User: The target is a bacterial DUF1456 family protein.

Target sequence: MTNNDVFRRLRYAMNMNTQAVVETFRLSGMKMGQADITSLVKKEDEEGYKECSDEVLEAFLDGFIALKRGKREGEPETRKDEVLLTNNDILKKIRIALALKEDEMLMLFKLAHFPVSKSELSAVFRAKGQENYKPCGDQMLRNFLKGLTVKYRETPAK

Starting minibinder: MSEEEELKEMYDKLYENMDKIIKKYPDDWKQLIILLFRIRDGEFDESAKKRLREFYEKFKDFMNQ

Predicted structure:
Amino acid sequence: MTNNDVFRRLRYAMNMNTQAVVETFRLSGMKMGQADITSLVKKEDEEGYKECSDEVLEAFLDGFIALKRGKREGEPETRKDEVLLTNNDILKKIRIALALKEDEMLMLFKLAHFPVSKSELSAVFRAKGQENYKPCGDQMLRNFLKGLTVKYRETPAK
Amino acid sequence: MSEEEELKEMYDKLYENMDKIIKKYPDDWKQLIILLFRIRDGEFDESAKKRLREFYEKFKDFMNQ
Repeated sequence: MTNNDVFRRLRYAMNMNTQAVVETFRLSGMKMGQADITSLVKKEDEEGYKECSDEVLEAFLDGFIALKRGKREGEPETRKDEVLLTNNDILKKIRIALALKEDEMLMLFKLAHFPVSKSELSAVFRAKGQENYKPCGDQMLRNFLKGLTVKYRETPAK
Repeated sequence: MSEEEELKEMYDKLYENMDKIIKKYPDDWKQLIILLFRIRDGEFDESAKKRLREFYEKFKDFMNQ
């Protein structure tokens, strides 16, 4: 699963228009225009497609945290030219942004027909290199984003 | 027992049995989970209360097995 896929699925699940995406990037300090966003949502075989780097996706996710939770005072902004962004990192940032408790995370996976045990969920949130750490696979991340889509897009307004 | 206490007990019972209901009743599980999510998110108007009672009544005998 590419970073472009993650970006497209999250944007869709949260019903973010172009203006919301631009503001989200701005909140992390990355300036993105409408043309840049159009290029990121394209599929690999579409004209104007541009690969979404780990740096770009992380900037979006950090901006998404700021958008949903507000900017945190005193939190250091640490950037490196080469940022390794794992599916575990992606899942964690989305969980932080949406303030999702453990049982809410489990409910989202149930909405995607991909039930996850408490122990499995705990393992993907452990620090890399810790005992019982589990890498988050593409299937797990995809089903999490599907669960978000079901909750936020497929749930009718009253 | 107040209406709020009664409804909280219904919510808790449905939530506790959600995995059993998902496995046995594939036609209802999605709507149940979405309802429980809405209630947890603070959406607890008269429509949500009615639906909560309906789900509780539908599954109460199953949940007591």

Reply: All structures and binding effects here come from computed predictions, not laboratory measurements.

User: With the starting binder as the reference, does editing methionine 18 to glutamine improve binding?

Reply: Met18, in helix 1, rests against target Lys110. Predicted binding is on a par. Glutamine hydrogen-bonds to that lysine, apparently an even trade.

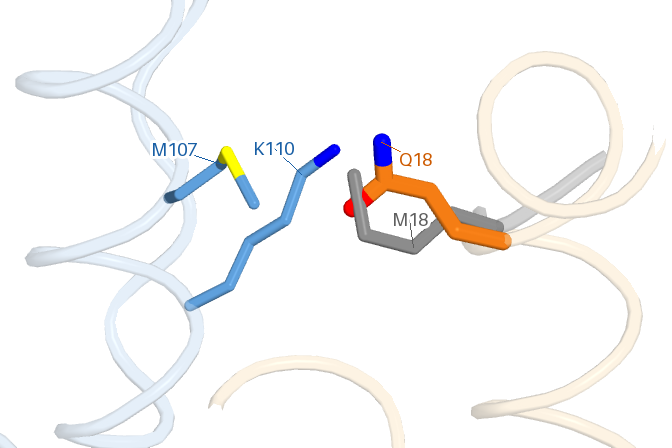
Methionine 18 to glutamine, old side chain gray and new orange, with target Met107 and Lys110 in blue. These views use one predicted model apiece and draw its polar contacts as dashes; a bond that most other predictions lack is treated as absent in the text.

User: Might phenylalanine 37 to tryptophan bind more poorly?

Reply: Phe37, in helix 2, nestles among target Glu104, Met107, Leu108, Leu111 and Lys151. Predicted binding is similar. Tryptophan trades target Leu111 for Leu100, suggesting room for another largely nonpolar aromatic.

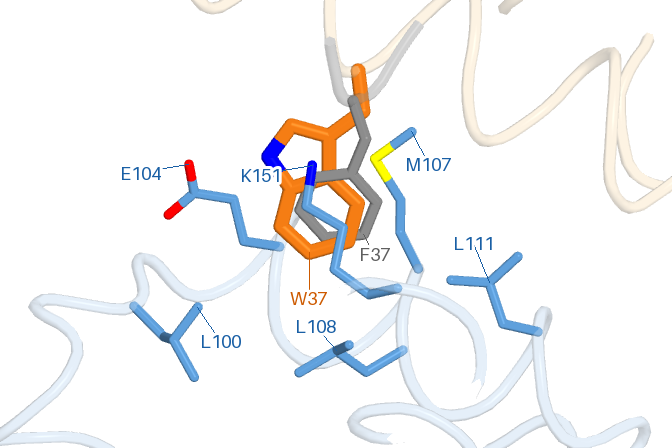
Phenylalanine 37 to tryptophan, with target Leu100, Met107 and Leu111.

User: Does glutamate 43 to tyrosine hold the target more firmly?

Reply: Glu43 lies in a loop without lasting target contact. The mutant is expected to bind about as firmly. Tyrosine finds no steady partner either.

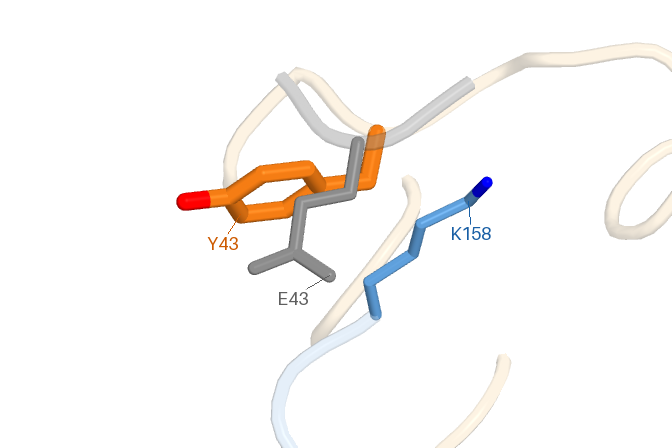
Glutamate 43 to tyrosine, with target Lys158.

User: Does phenylalanine 37 to tyrosine improve binding?

Reply: Phe37 meets the target's hydrophobic patch of Met107, Leu108 and Leu111. Predicted binding declines. No reliable pose emerges, but burying a hydroxyl there may be costly.

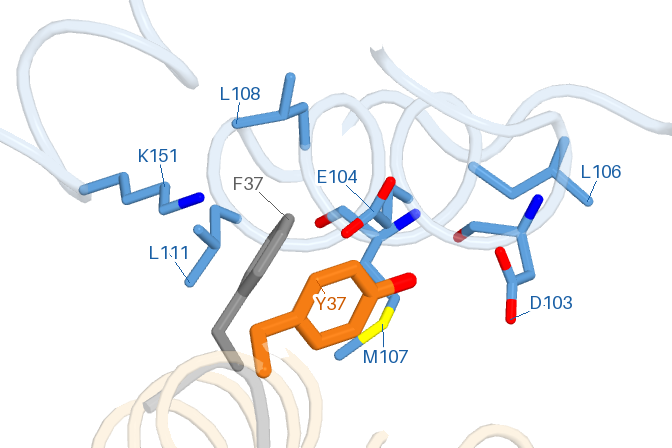
Phenylalanine 37 to tyrosine, overlaid on the reference pose, with target Met107, Leu108 and Leu111.

User: Might lysine 30 to glutamate weaken binding?

Reply: Lys30, in helix 2, touches target Val150 and forms a salt bridge with Glu154. Yes, poorer binding is expected. The mutant's placement is uncertain; glutamate would plausibly repel target Glu154.

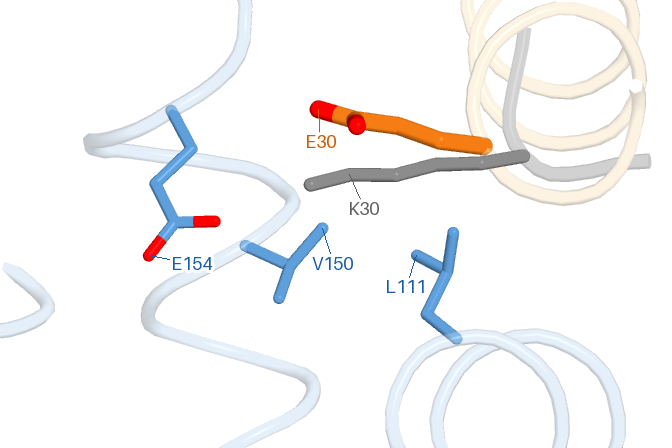
Lysine 30 to glutamate, overlaid on the reference pose, with target Val150 and Glu154.

User: Is the target held more firmly with arginine 40 to tyrosine?

Reply: Arg40, in helix 2, pairs with target Asp103 and leans on Glu104. No, less firmly, by prediction. No dependable pose results, perhaps because these acidic residues lose a positive partner.

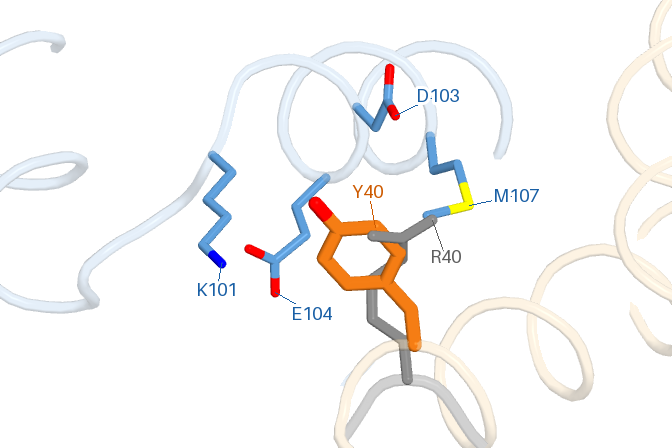
Arginine 40 to tyrosine, with target Asp103 and Glu104.

User: Does phenylalanine 37 to arginine improve on the reference?

Reply: Phe37 covers target Met107 and the neighboring leucines. No, modelled binding declines. The pose is unresolved; a charged group probably suits this greasy surface poorly.

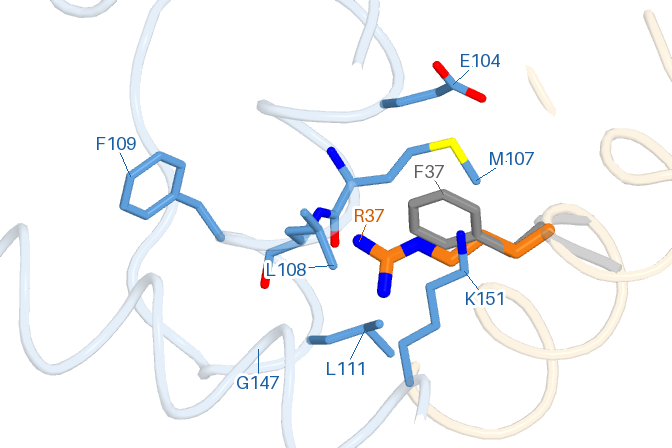
Phenylalanine 37 to arginine, overlaid on the reference pose, with target Met107, Leu108 and Leu111.

User: Could arginine 38 to phenylalanine bind more poorly?

Reply: Arg38, in helix 2, only grazes target Thr155, Pro156 and Lys158. Yes, poorer binding is expected. There is no trustworthy pose, and those faint contacts do not explain the loss.

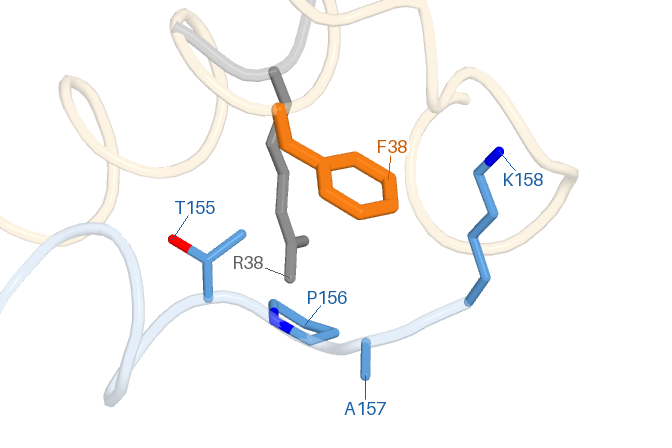
Arginine 38 to phenylalanine, with target Thr155, Pro156 and Lys158.

User: Does isoleucine 34 to leucine give a firmer hold?

Reply: Ile34, in helix 2, lies against target Thr155. Yes, a far firmer hold is predicted, and this mutant becomes the reference. Leucine reaches target Leu111 and Glu154, while binder Arg40 gains a hydrogen bond to the backbone of target Leu98. Branching farther from the backbone may seat helix 2 better, outweighing helix 1 contacts lost with target Asp103 and Lys110.

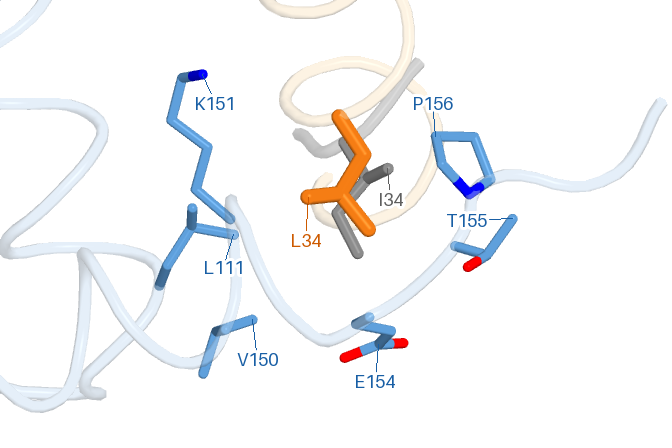
Isoleucine 34 to leucine, with target Leu111, Glu154 and Thr155.

User: Does aspartate 41 to tryptophan improve binding?

Reply: Asp41, in helix 2, forms a salt bridge with target Lys151. No, predicted binding declines sharply. The pose is uncertain; losing the charge pair and adding bulk could both contribute.

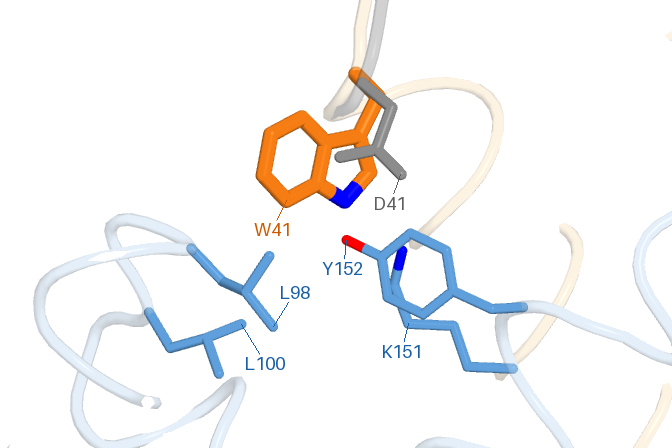
Aspartate 41 to tryptophan, with target Leu100, Lys151 and Tyr152.

User: Might arginine 40 to alanine weaken binding?

Reply: Arg40 now pairs with target Glu104 and hydrogen-bonds to the backbone of Leu98 and Ala99. Yes, much poorer binding is expected. Alanine still touches target Glu104 but cannot make those polar links, which renewed helix 1 contacts with target Lys110 apparently cannot replace.

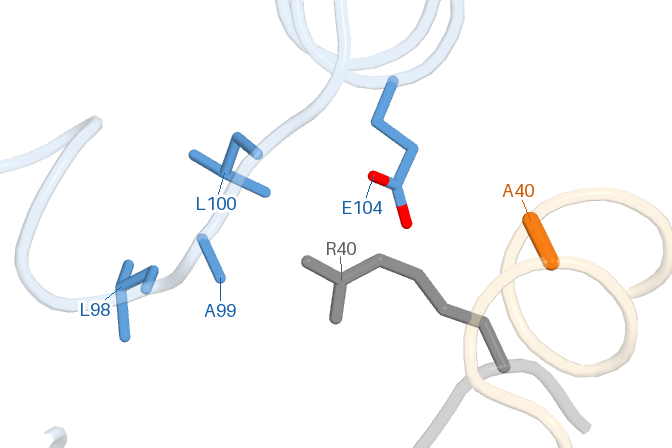
Arginine 40 to alanine, with target Leu98, Ala99 and Glu104.

User: Does tyrosine 15 to glutamate leave the target more firmly bound?

Reply: Tyr15, in helix 1, rests on target Asp103 and Met107. The modelled hold is about as firm. Glutamate sits near the like-charged target Asp103, a cost perhaps offset as binder Asp19 regains its salt bridge with target Lys110.

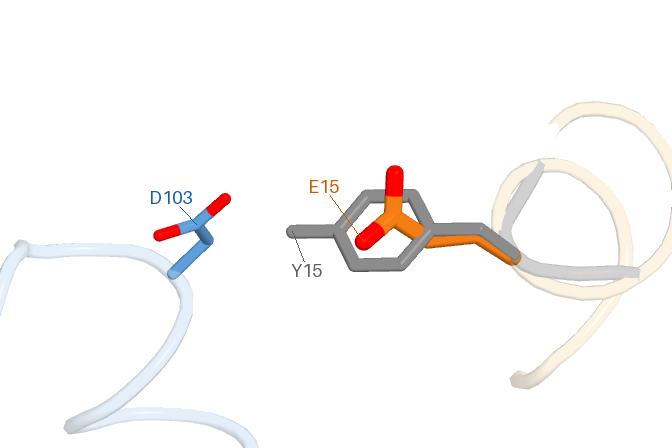
Tyrosine 15 to glutamate, the reference overlaid on the new pose, with target Asp103.

User: With Leu34 in place, does phenylalanine 37 to tyrosine improve binding?

Reply: Phe37 still occupies the target's patch around Leu108. No, predicted binding declines steeply. Again no reliable pose emerges, consistent with a poorly accommodated hydroxyl.

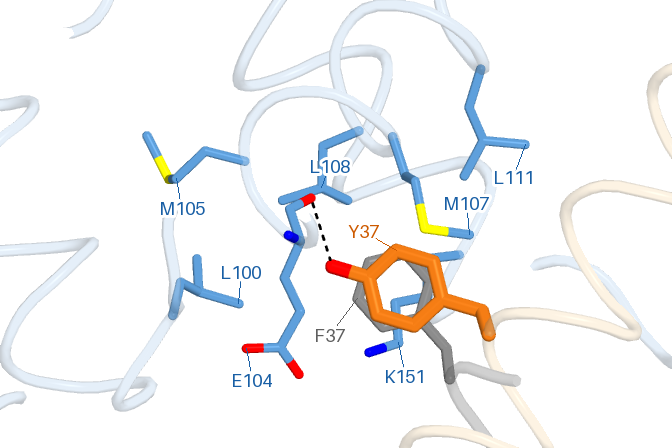
Phenylalanine 37 to tyrosine, with target Met107, Leu108 and Leu111.

User: Might tyrosine 15 to serine bind more poorly?

Reply: Tyr15 contacts target Asp103 and Met107. No, better binding is predicted, making this the reference. Serine only brushes those residues, while binder Tyr11 hydrogen-bonds to target Glu104 and binder Met18 returns to target Lys110. A small, neutral residue may let helix 1 settle without the repulsion glutamate brings.

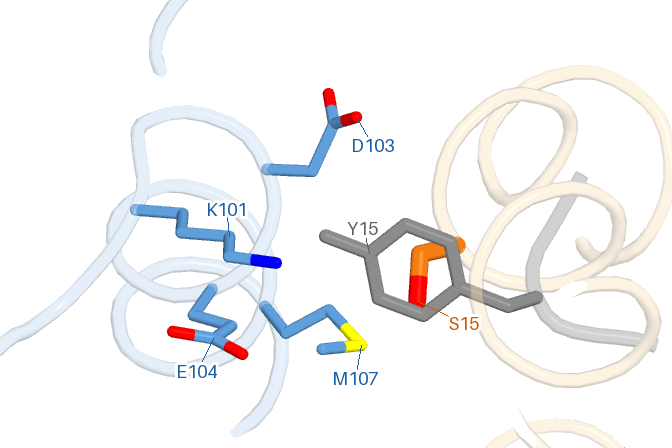
Tyrosine 15 to serine, with target Asp103, Glu104 and Met107.

User: Does tryptophan 29 to methionine grip the target more firmly?

Reply: Trp29, in helix 2, spans target Lys110, Leu111 and His113. Yes, more firmly by prediction, so this becomes the reference. Methionine keeps only Lys110, but binder Lys30 regains target Val150 and binder Arg40 pairs with target Asp103. Less bulk may help helix 2 fit, although the new contacts of binder Tyr11 and Met18 disappear.

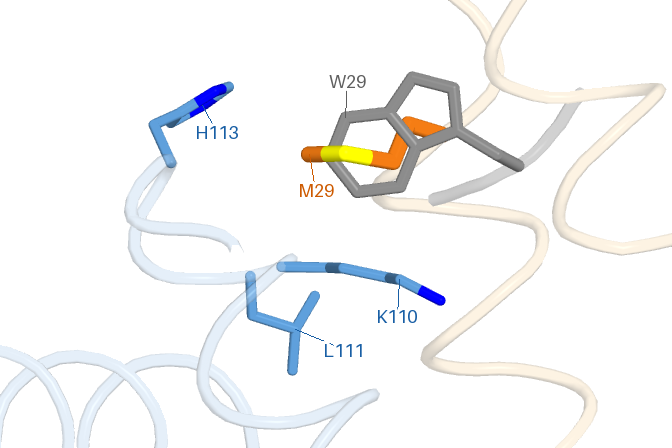
Tryptophan 29 to methionine, with target Lys110, Leu111 and His113.

User: Is binding improved by phenylalanine 37 to glutamine?

Reply: Phe37 remains against target Met107, Leu108 and Leu111. No, computed binding falls greatly. The mutant cannot be placed reliably; a polar amide is probably a poor substitute for the ring.

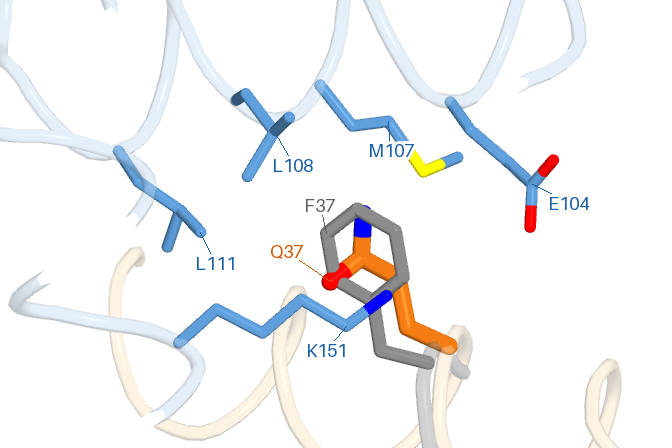
Phenylalanine 37 to glutamine, with target Met107, Leu108 and Leu111.

User: Could arginine 51 to tyrosine weaken binding?

Reply: Arg51, in helix 3, hydrogen-bonds to the target backbone at Ala157 and Lys158. No, similar binding is expected, and the reference stays. Tyrosine lies against the same residues, so packing seemingly compensates.

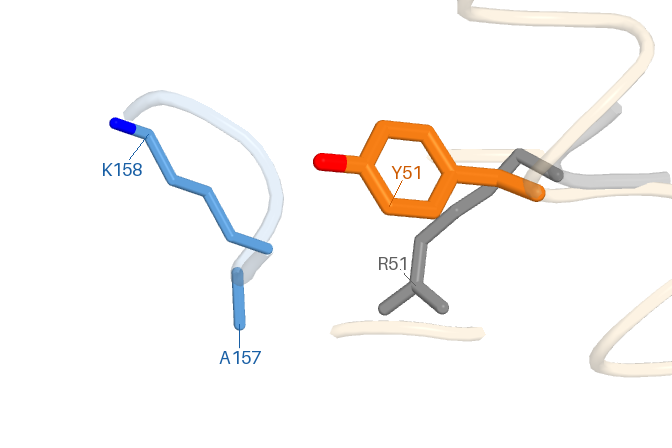
Arginine 51 to tyrosine, with target Ala157 and Lys158.

User: Does arginine 40 to aspartate bind more firmly?

Reply: Arg40 bridges target Asp103 and Glu104 and touches Met107. No, far less firmly, by prediction. The binder adopts a different pose, with aspartate pairing with target Lys43, plausibly because the acidic pair repels it.

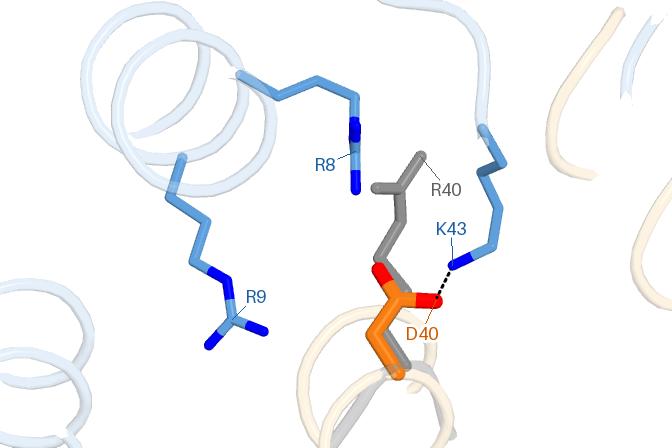
Arginine 40 to aspartate, the reference overlaid on the new pose, with target Arg8, Arg9 and Lys43.

User: Which design comes out best?

Reply: The one combining isoleucine 34 to leucine, tyrosine 15 to serine and tryptophan 29 to methionine. Its interface is confidently modelled, and its predicted binding is far better than the starting binder's.

Final sequence: MSEEEELKEMYDKLSENMDKIIKKYPDDMKQLILLLFRIRDGEFDESAKKRLREFYEKFKDFMNQ

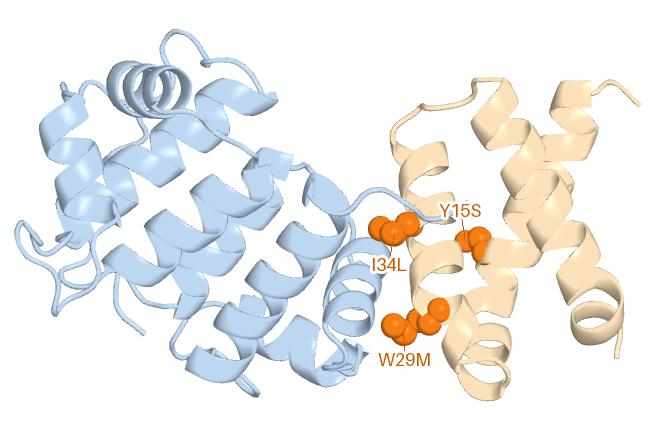
The final complex, target pale blue and binder pale orange, with side chains that differ from the start as orange spheres.

User: What does this target want from a binder?

Reply: The predictions favor an interface carried by helix 2, with a hydrophobic center. Binder Ile33, Leu34 and Phe37 together cover target Met107, Leu108 and Leu111. Position 34 prefers leucine to isoleucine, and position 37 accepts phenylalanine or tryptophan but fares poorly with tyrosine, glutamine or arginine.

Around that center, they favor complementary charges: binder Arg40 with target Asp103 and Glu104, binder Asp41 with target Lys151, and binder Lys30 with target Glu154. Avoid removing or reversing these charges, or replacing binder Arg38 with phenylalanine. At the edges, serine at 15 and methionine at 29 are favored over large aromatics, even though they touch less of the target themselves.